Side-chain substitutions in a minibinder against a flavodoxin-like protein

The starting design is a helical minibinder of 74 residues, set against a flavodoxin-like domain-containing protein from the Terrabacteria group. All structures and binding changes here are computed predictions, not measurements.

Target sequence: MDRKILVAYASWTGSTGEVAEAIGQALHNGITQVDVLPARAVTDISPYRAVVLGTPVHAGRIHADVLAFLKVHHKALSKVPVAYFVVCLTMKDDTEANRRRATAYLNPLYRKAPQVQPVSVGLFAGALRYTQQVSFPLRLVLKAMKSMEGDYRNWDTIRAWATSIRPALLGS

Starting design: EEELSEEEEEEREREMEEAYVLMSDIFEMNRSEPVEKRLKYVRNMLAVIAQLKKRGYKMSRRMRALAARFRAAL

Computed backbone of the complex, before any changes:
Amino acid sequence: MDRKILVAYASWTGSTGEVAEAIGQALHNGITQVDVLPARAVTDISPYRAVVLGTPVHAGRIHADVLAFLKVHHKALSKVPVAYFVVCLTMKDDTEANRRRATAYLNPLYRKAPQVQPVSVGLFAGALRYTQQVSFPLRLVLKAMKSMEGDYRNWDTIRAWATSIRPALLGS
Amino acid sequence: EEELSEEEEEEREREMEEAYVLMSDIFEMNRSEPVEKRLKYVRNMLAVIAQLKKRGYKMSRRMRALAARFRAAL
Repeated sequence: MDRKILVAYASWTGSTGEVAEAIGQALHNGITQVDVLPARAVTDISPYRAVVLGTPVHAGRIHADVLAFLKVHHKALSKVPVAYFVVCLTMKDDTEANRRRATAYLNPLYRKAPQVQPVSVGLFAGALRYTQQVSFPLRLVLKAMKSMEGDYRNWDTIRAWATSIRPALLGS
Repeated sequence: EEELSEEEEEEREREMEEAYVLMSDIFEMNRSEPVEKRLKYVRNMLAVIAQLKKRGYKMSRRMRALAARFRAAL
């Protein structure tokens, strides 16, 4: 019986969810069953042979849903291969200093679930992208920043990472 | 001089938290940018904060701390 891979994620604006979908597609690779789900929608991880857990970072903080996911599932997660990924504006410029900063954002995950040791950590840039349904304060910020809007995600890097971690997730 | 309901004030707090988060993220993203670009960002964000205060939005402790960091960067 082939158990599936889970890609669980949290997202504020959708950009992390799109990264999670791209990772899932690369892990599927035409043959492996992969579910891509919001972390808060996952009630049972027993169907999964491996888990990839992704979070955005906002104001230096990871998403609360990801911490809640670890709190609930840490025991089961310690028994399967786990990878983490981070989507953050810090990685707009991929430098050694920024990789260290982005890695440090994960410290609360390690504190929450010390027995879960990821096989790999993906560090990815995010995007500045908003709909017309944003609140008044957020609209003012976005108007003041219009020369800084953009999508800094590197899809080739994201897919390459997912491909590179597949053997560790599948046990080959 | 309008009074906000508890629900309206809670919603304003959530809205301000979203704005705080984006301001903080961009400030960190800009650490590697030229000084001129960083100062322009800081001045623009201080103007946004002033507009929000004028509109009656309450400044959280985190937003006040961020504004102080913005002023210190000038």

The binder's first helix lies across the target, placing Leu22, Met23 and Ile26 on a hydrophobic surface that includes target Leu138, Val141 and Met145. Its Tyr20, Val21, Ser24 and Asp25 meet the target's His58–Ala59 loop. The binder loop that follows passes the charged target residues Lys92, Asp93 and Arg101, and the second helix runs back toward target Leu140 and Phe136. Every substitution is made in the binder, and the starting design is the first running best.

1. Variant Val21→Ser + Met45→Arg shows essentially no change in predicted affinity and is not kept. Binder Val21 rests against target His58 and Ala59, whereas the smaller serine only grazes Ala59. Arginine lies against target Met145 more fully than the methionine it replaces, while binder Asn44 loses its hydrogen bond to the backbone of target Ala144. The gain and losses may offset one another.

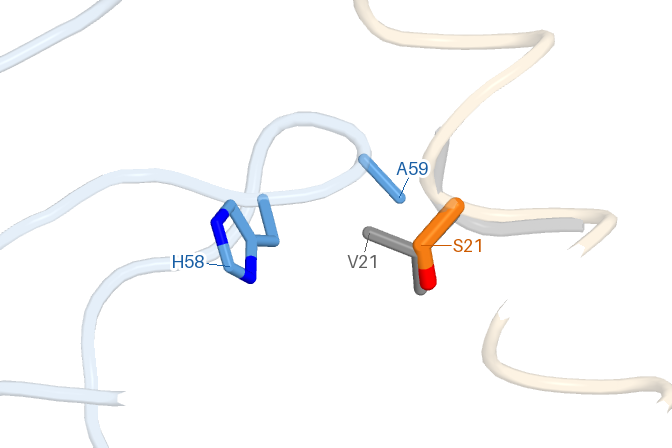
Val21→Ser beside target His58 and Ala59, with the old side chain in gray, the new one in orange and target residues in blue. Dashes in these pictures mark polar contacts in a single prediction; only those that persist from model to model count as bonds in the text.

2. Following Ile26→Trp + Ser32→Tyr + Leu52→Tyr, the target is expected to be bound worse than by the running best. Tryptophan meets the same target residues as isoleucine, and binder Tyr52 trades contact with target Phe136 for a hydrogen bond to the Pro137 backbone. The binder loop may be where the cost lies: position 32 loses its hydrogen bond to target Asp93, and Glu33 its salt bridge to target Lys92.

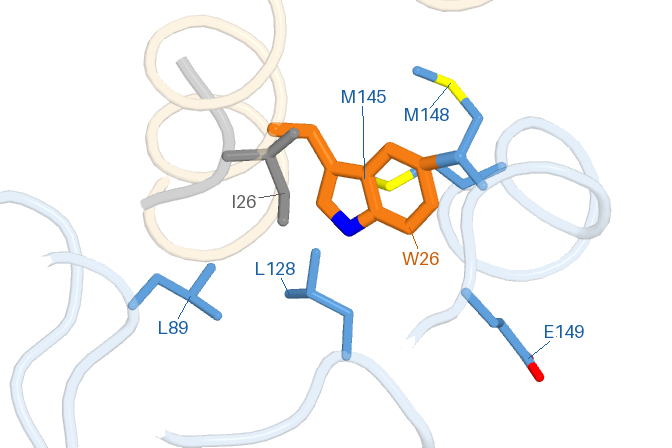
Ile26→Trp among target Leu89, Leu128, Met145 and Met148.

3. The modelled interface for Glu15→Asp + Glu18→Ser + Val48→Leu is likely worse than that of the running best. Binder Asp15 still meets target Ser135 and Pro137, position 18 remains marginal, and leucine reaches target Val141 as well as Leu140. Elsewhere, binder Leu22 leaves target Tyr130 and binder Asn44 loses its hydrogen bond. No single substitution can be blamed.

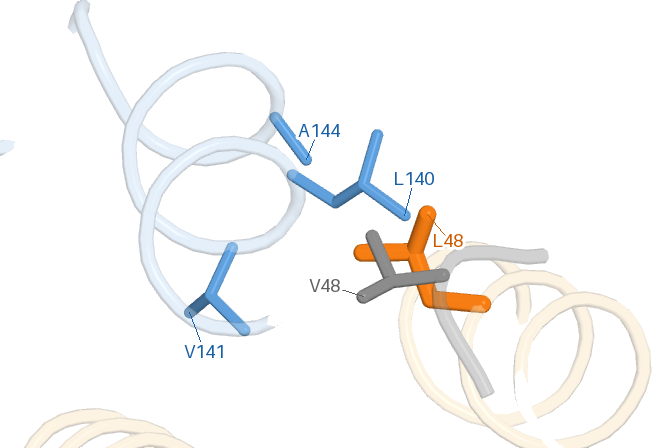
Val48→Leu beside target Leu140, Val141 and Ala144.

4. Variant Leu22→Trp gives about the same computed affinity, so leucine stays. The leucine contacts target Tyr130, Leu138, Val141, Leu142 and Met145; tryptophan retains Leu138 and Leu142 and adds Leu128. Binder Met29 and Asn30 also reach target Met148. This hydrophobic surface seems to accommodate a large ring without rewarding it.

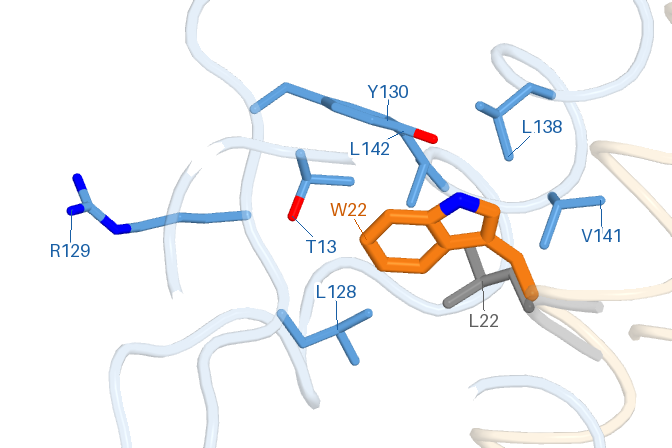
Leu22→Trp among target Leu128, Tyr130, Leu138, Val141 and Leu142.

5. With Ser32→Gly + Tyr41→Ser + Arg55→Glu, the target is predicted to be held less tightly than by the running best. Glycine gives up the hydrogen bond to target Asp93, and serine loses the tyrosine's contact with target Met145, although glutamate stays against target Phe136. Binder Asp25 also loses its hydrogen bond to the backbone of target Ala59. Any of these losses could contribute.

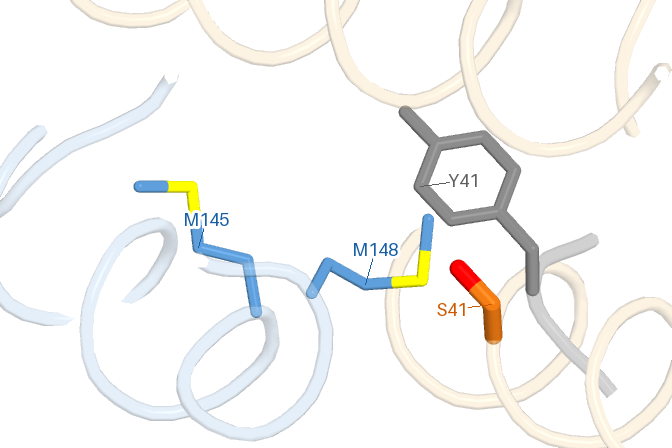
Tyr41→Ser beside target Met145 and Met148.

6. For Gln51→Arg, the predicted interface is better than that of the running best. Glutamine hardly reaches target Leu140, while arginine lies against it, probably because its longer chain can cover a hydrophobic edge and leave the charge in water. Binder Met29 and Asn30 also gain contact with target Met148. Arg51 is carried forward.

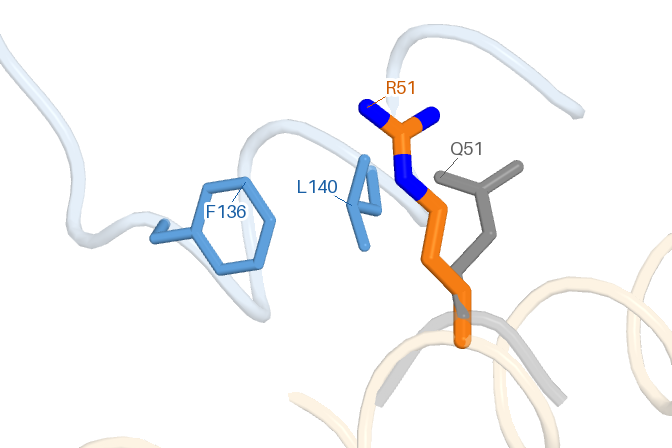
Gln51→Arg beside target Phe136 and Leu140.

7. Variant Ser24→Gly brings a loss in predicted affinity. Serine sits against target Ala59, which glycine scarcely meets, and binder Leu22 and Ile26 lose contact with target Tyr130 and Met148, respectively. Removing the side chain plausibly leaves a gap, and glycine's flexibility may also weaken the helix.

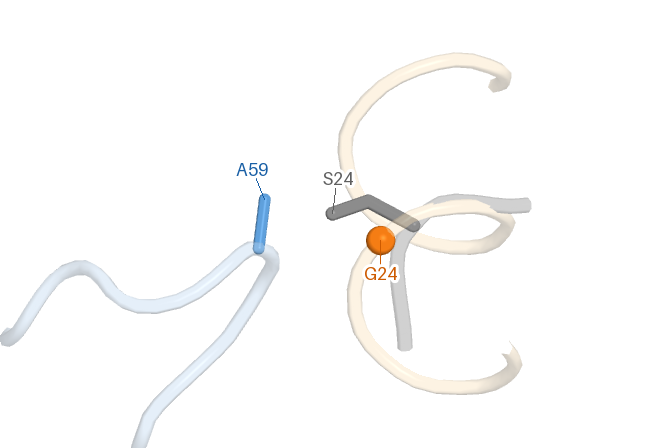
Ser24→Gly opposite target Ala59.

8. Following Tyr20→Lys, the target is expected to be bound far worse than by the running best. The aromatic contact with target Ala59 disappears, and a positive charge now sits near target Arg61. Repulsion between the two basic side chains is a likely part of the penalty.

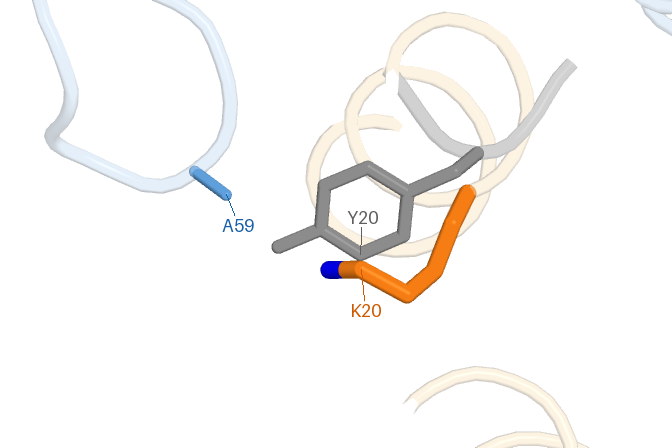
Tyr20→Lys near target Ala59.

9. The computed interface for Ser24→Val is likely better than that of the running best. Both side chains touch target Ala59, but valine offers its methyl group a larger nonpolar surface, an explanation that also fits the loss with glycine. Binder Val21 regains contact with that alanine as binder Tyr20 lets go. Val24 joins Arg51 in the running best.

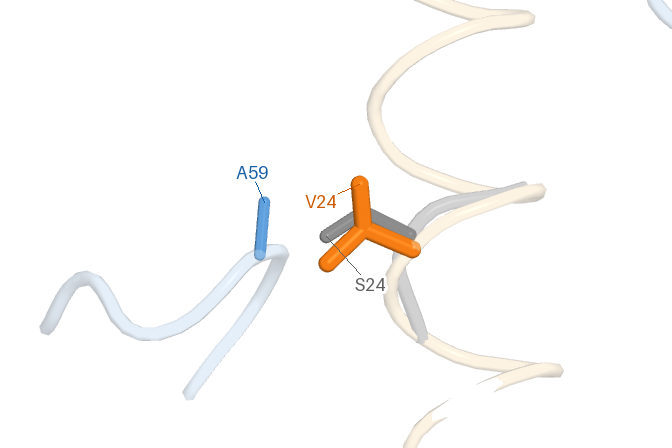
Ser24→Val opposite target Ala59.

10. Variant Tyr20→Trp lowers the predicted affinity. In the running best the tyrosine has no lasting target contact, whereas tryptophan reaches target Ala59. However, the salt bridge from binder Glu33 to target Lys92 is lost. The larger ring may shift the binder enough for a local gain to carry a distant cost.

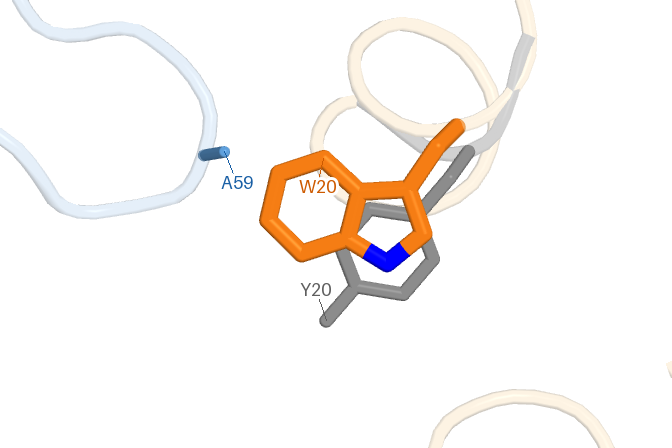
Tyr20→Trp near target Ala59.

11. After Met23→Leu + Asn30→Ile + Ser32→Asn, binding is predicted to be weaker than with the running best. Positions 23 and 30 keep their respective target partners, Val141 and Met148. Asparagine loses the serine's light contacts with target Asp93 and Asn98, and binder Glu33 again parts from target Lys92. The loop is a reasonable suspect, though this variant does not isolate it.

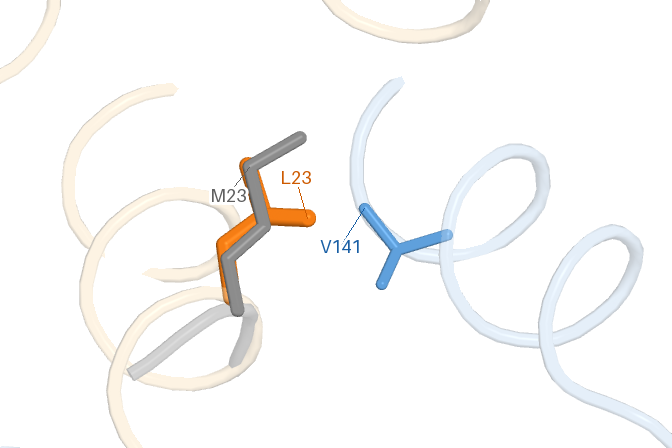
Met23→Leu beside target Val141.

12. The modelled interface for Asn44→Lys is far worse than that of the running best. The asparagine only brushes target Ala144, and the lysine variant cannot be placed reliably on the target. There are therefore no trustworthy new contacts to explain the result.

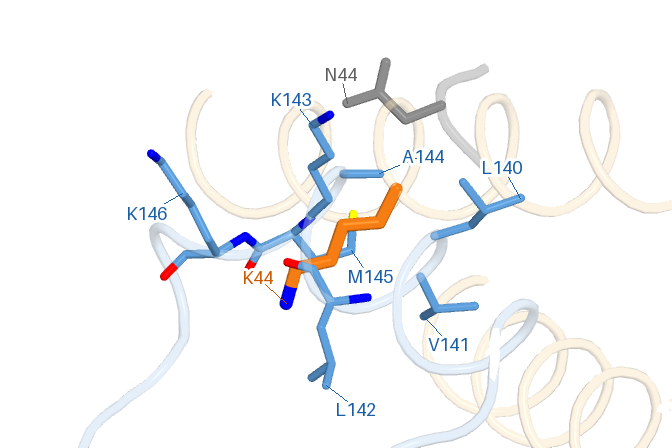
Asn44→Lys, overlaid on the earlier design's pose, beside the target stretch from Leu140 to Lys146.

13. Variant Asp25→Met + Met45→Ile + Arg51→Phe shows a large loss in computed affinity. Binder Asp25 hydrogen-bonds to target His58 and the Ala59 backbone; methionine touches target His58, Leu89 and Leu128 but makes neither bond. Isoleucine largely withdraws from target Val141 and Met145, while phenylalanine adds target Phe136 to the Leu140 contact. The added hydrophobic contacts apparently cannot make up for the lost bonds and packing.

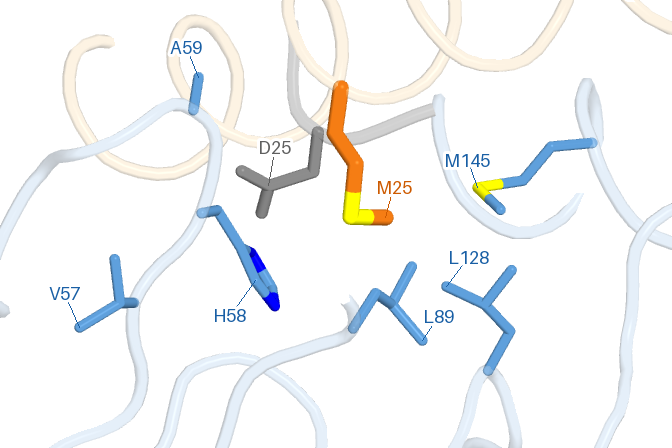
Asp25→Met among target His58, Ala59, Leu89 and Leu128.

14. Following Asp25→Ser, the target is expected to be bound less well than by the running best. Serine preserves the hydrogen bond to target His58 but not the one to the Ala59 backbone, and a new salt bridge from binder Glu17 to target Arg61 does not compensate. This single substitution suggests that aspartate's branched carboxylate is valuable because it can serve both partners.

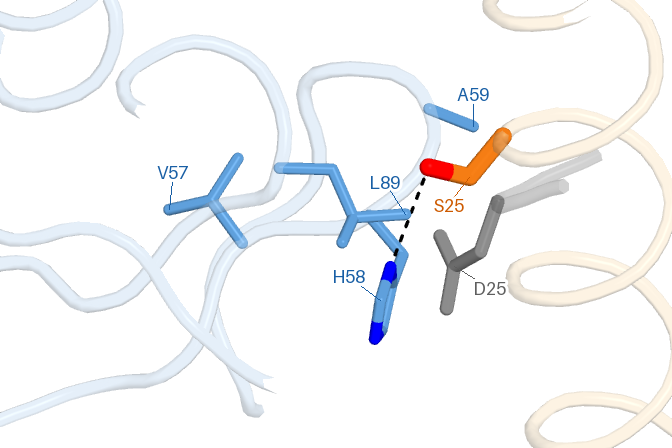
Asp25→Ser beside target Val57, His58, Ala59 and Leu89.

15. For Ser32→Asp, the predicted interface is likely worse than that of the running best. Aspartate replaces faint contacts to target Asp93 and Asn98 with a salt bridge to target Arg101, but binder Glu33 loses its own bridge to target Lys92. The new charge pair seems a poor exchange for the old one.

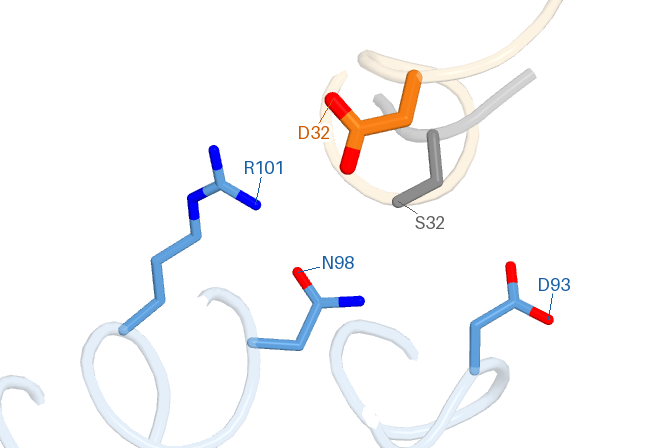
Ser32→Asp among target Asp93, Asn98 and Arg101.

16. Variant Glu6→Pro + Met16→Leu + Asn44→Lys gives a gain in predicted affinity. Position 6 has no stable target contact before or after, and leucine touches target Pro137 less than methionine does. Lysine lies along target Ala144 and Met145, where asparagine only skims the alanine. Because Asn44→Lys alone fares so badly, its effect appears to depend on its companions, in a way the contacts do not explain. All three substitutions are carried forward.

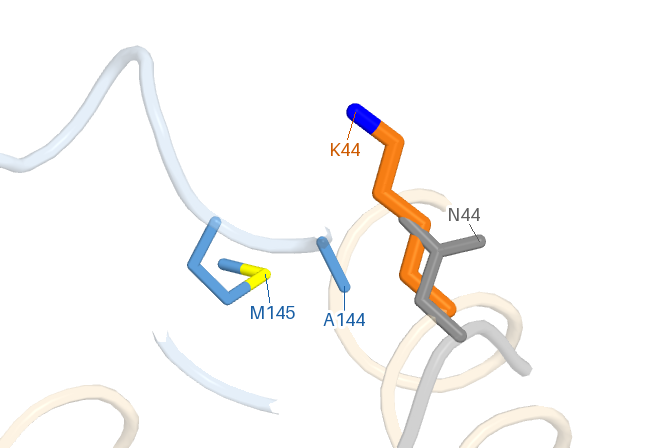
Asn44→Lys beside target Ala144 and Met145.

17. With Val21→Ile + Met23→Leu, the target is predicted to be bound better than by the running best. The target partners are unchanged: His58 and Ala59 for position 21, and Val141 for position 23. Binder Asp25 recovers the hydrogen bond to target His58 lost in the previous step, and binder Asn30 meets target Met148. The pair may seat the helix more snugly, and both substitutions are kept.

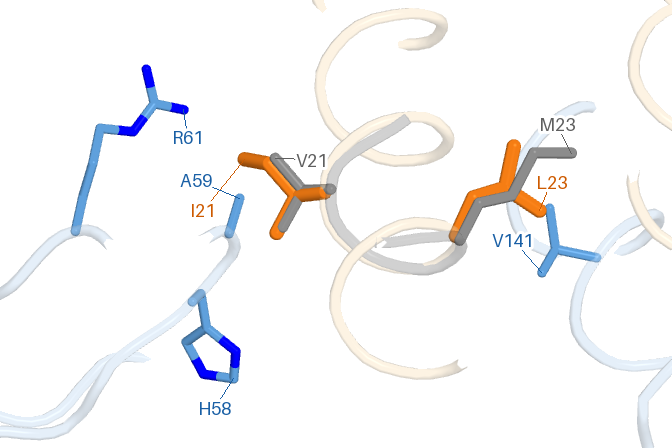
Val21→Ile + Met23→Leu with target His58, Ala59, Arg61 and Val141.

18. The computed interface for Glu33→Tyr is far worse than that of the running best. Tyrosine finds target Met148 and removes a negative charge from beside target Asp93, but sacrifices the salt bridge to target Lys92. Every variant that loses this bridge fares worse, which suggests that it anchors the binder loop.

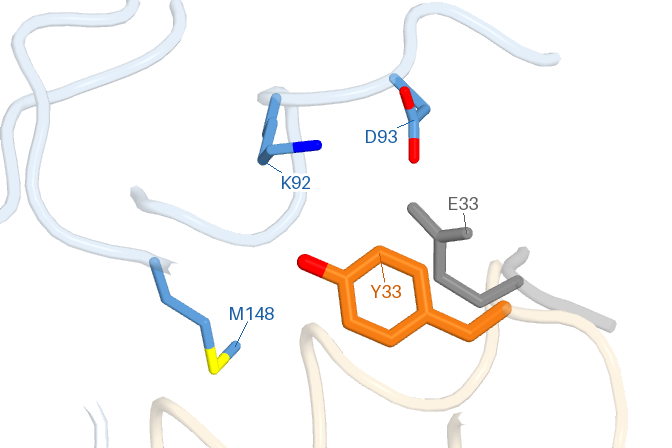
Glu33→Tyr near target Lys92, Asp93 and Met148.

The best design overall is variant 17, which carries Glu6→Pro + Met16→Leu + Val21→Ile + Met23→Leu + Ser24→Val + Asn44→Lys + Gln51→Arg. Its interface is modelled with confidence, and it is predicted to bind far better than the starting design.

Final design: EEELSPEEEEERERELEEAYILLVDIFEMNRSEPVEKRLKYVRKMLAVIARLKKRGYKMSRRMRALAARFRAAL

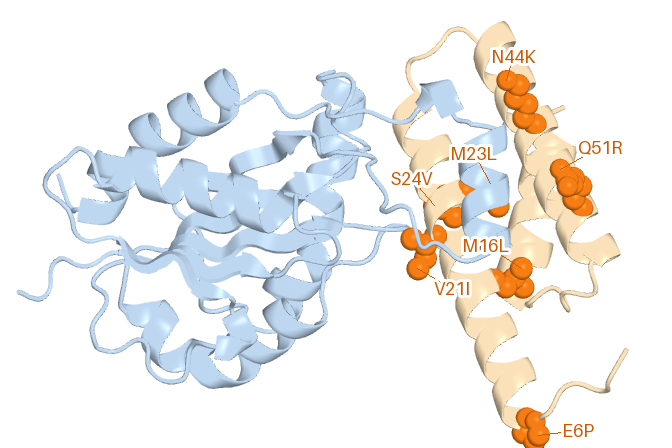
The whole final complex, with the target in pale blue, the binder in pale orange and side chains that differ from the start as orange spheres.

The predictions favor a hydrophobic center, with binder Leu22, Leu23, Ile26 and Met29 covering the target surface around Val141, Met145 and Met148. Binder Val48, Leu52 and the long chain of Arg51 extend that cover over target Leu140. Opposite target Ala59, branched nonpolar side chains suit binder positions 24 and 21, with the clearer evidence for Val24. Two acidic binder residues appear to hold this arrangement in place: Asp25, bonded to target His58 and the Ala59 backbone, and Glu33, paired with target Lys92.

The predictions disfavor replacing either acid, putting glycine at binder position 24, or exchanging binder Tyr20 for tryptophan or, especially, for a lysine near target Arg61. Binder Ser32 is best left alone, although only its change to aspartate is tested singly. Lysine at binder position 44 is favored only in combination and is best avoided on its own.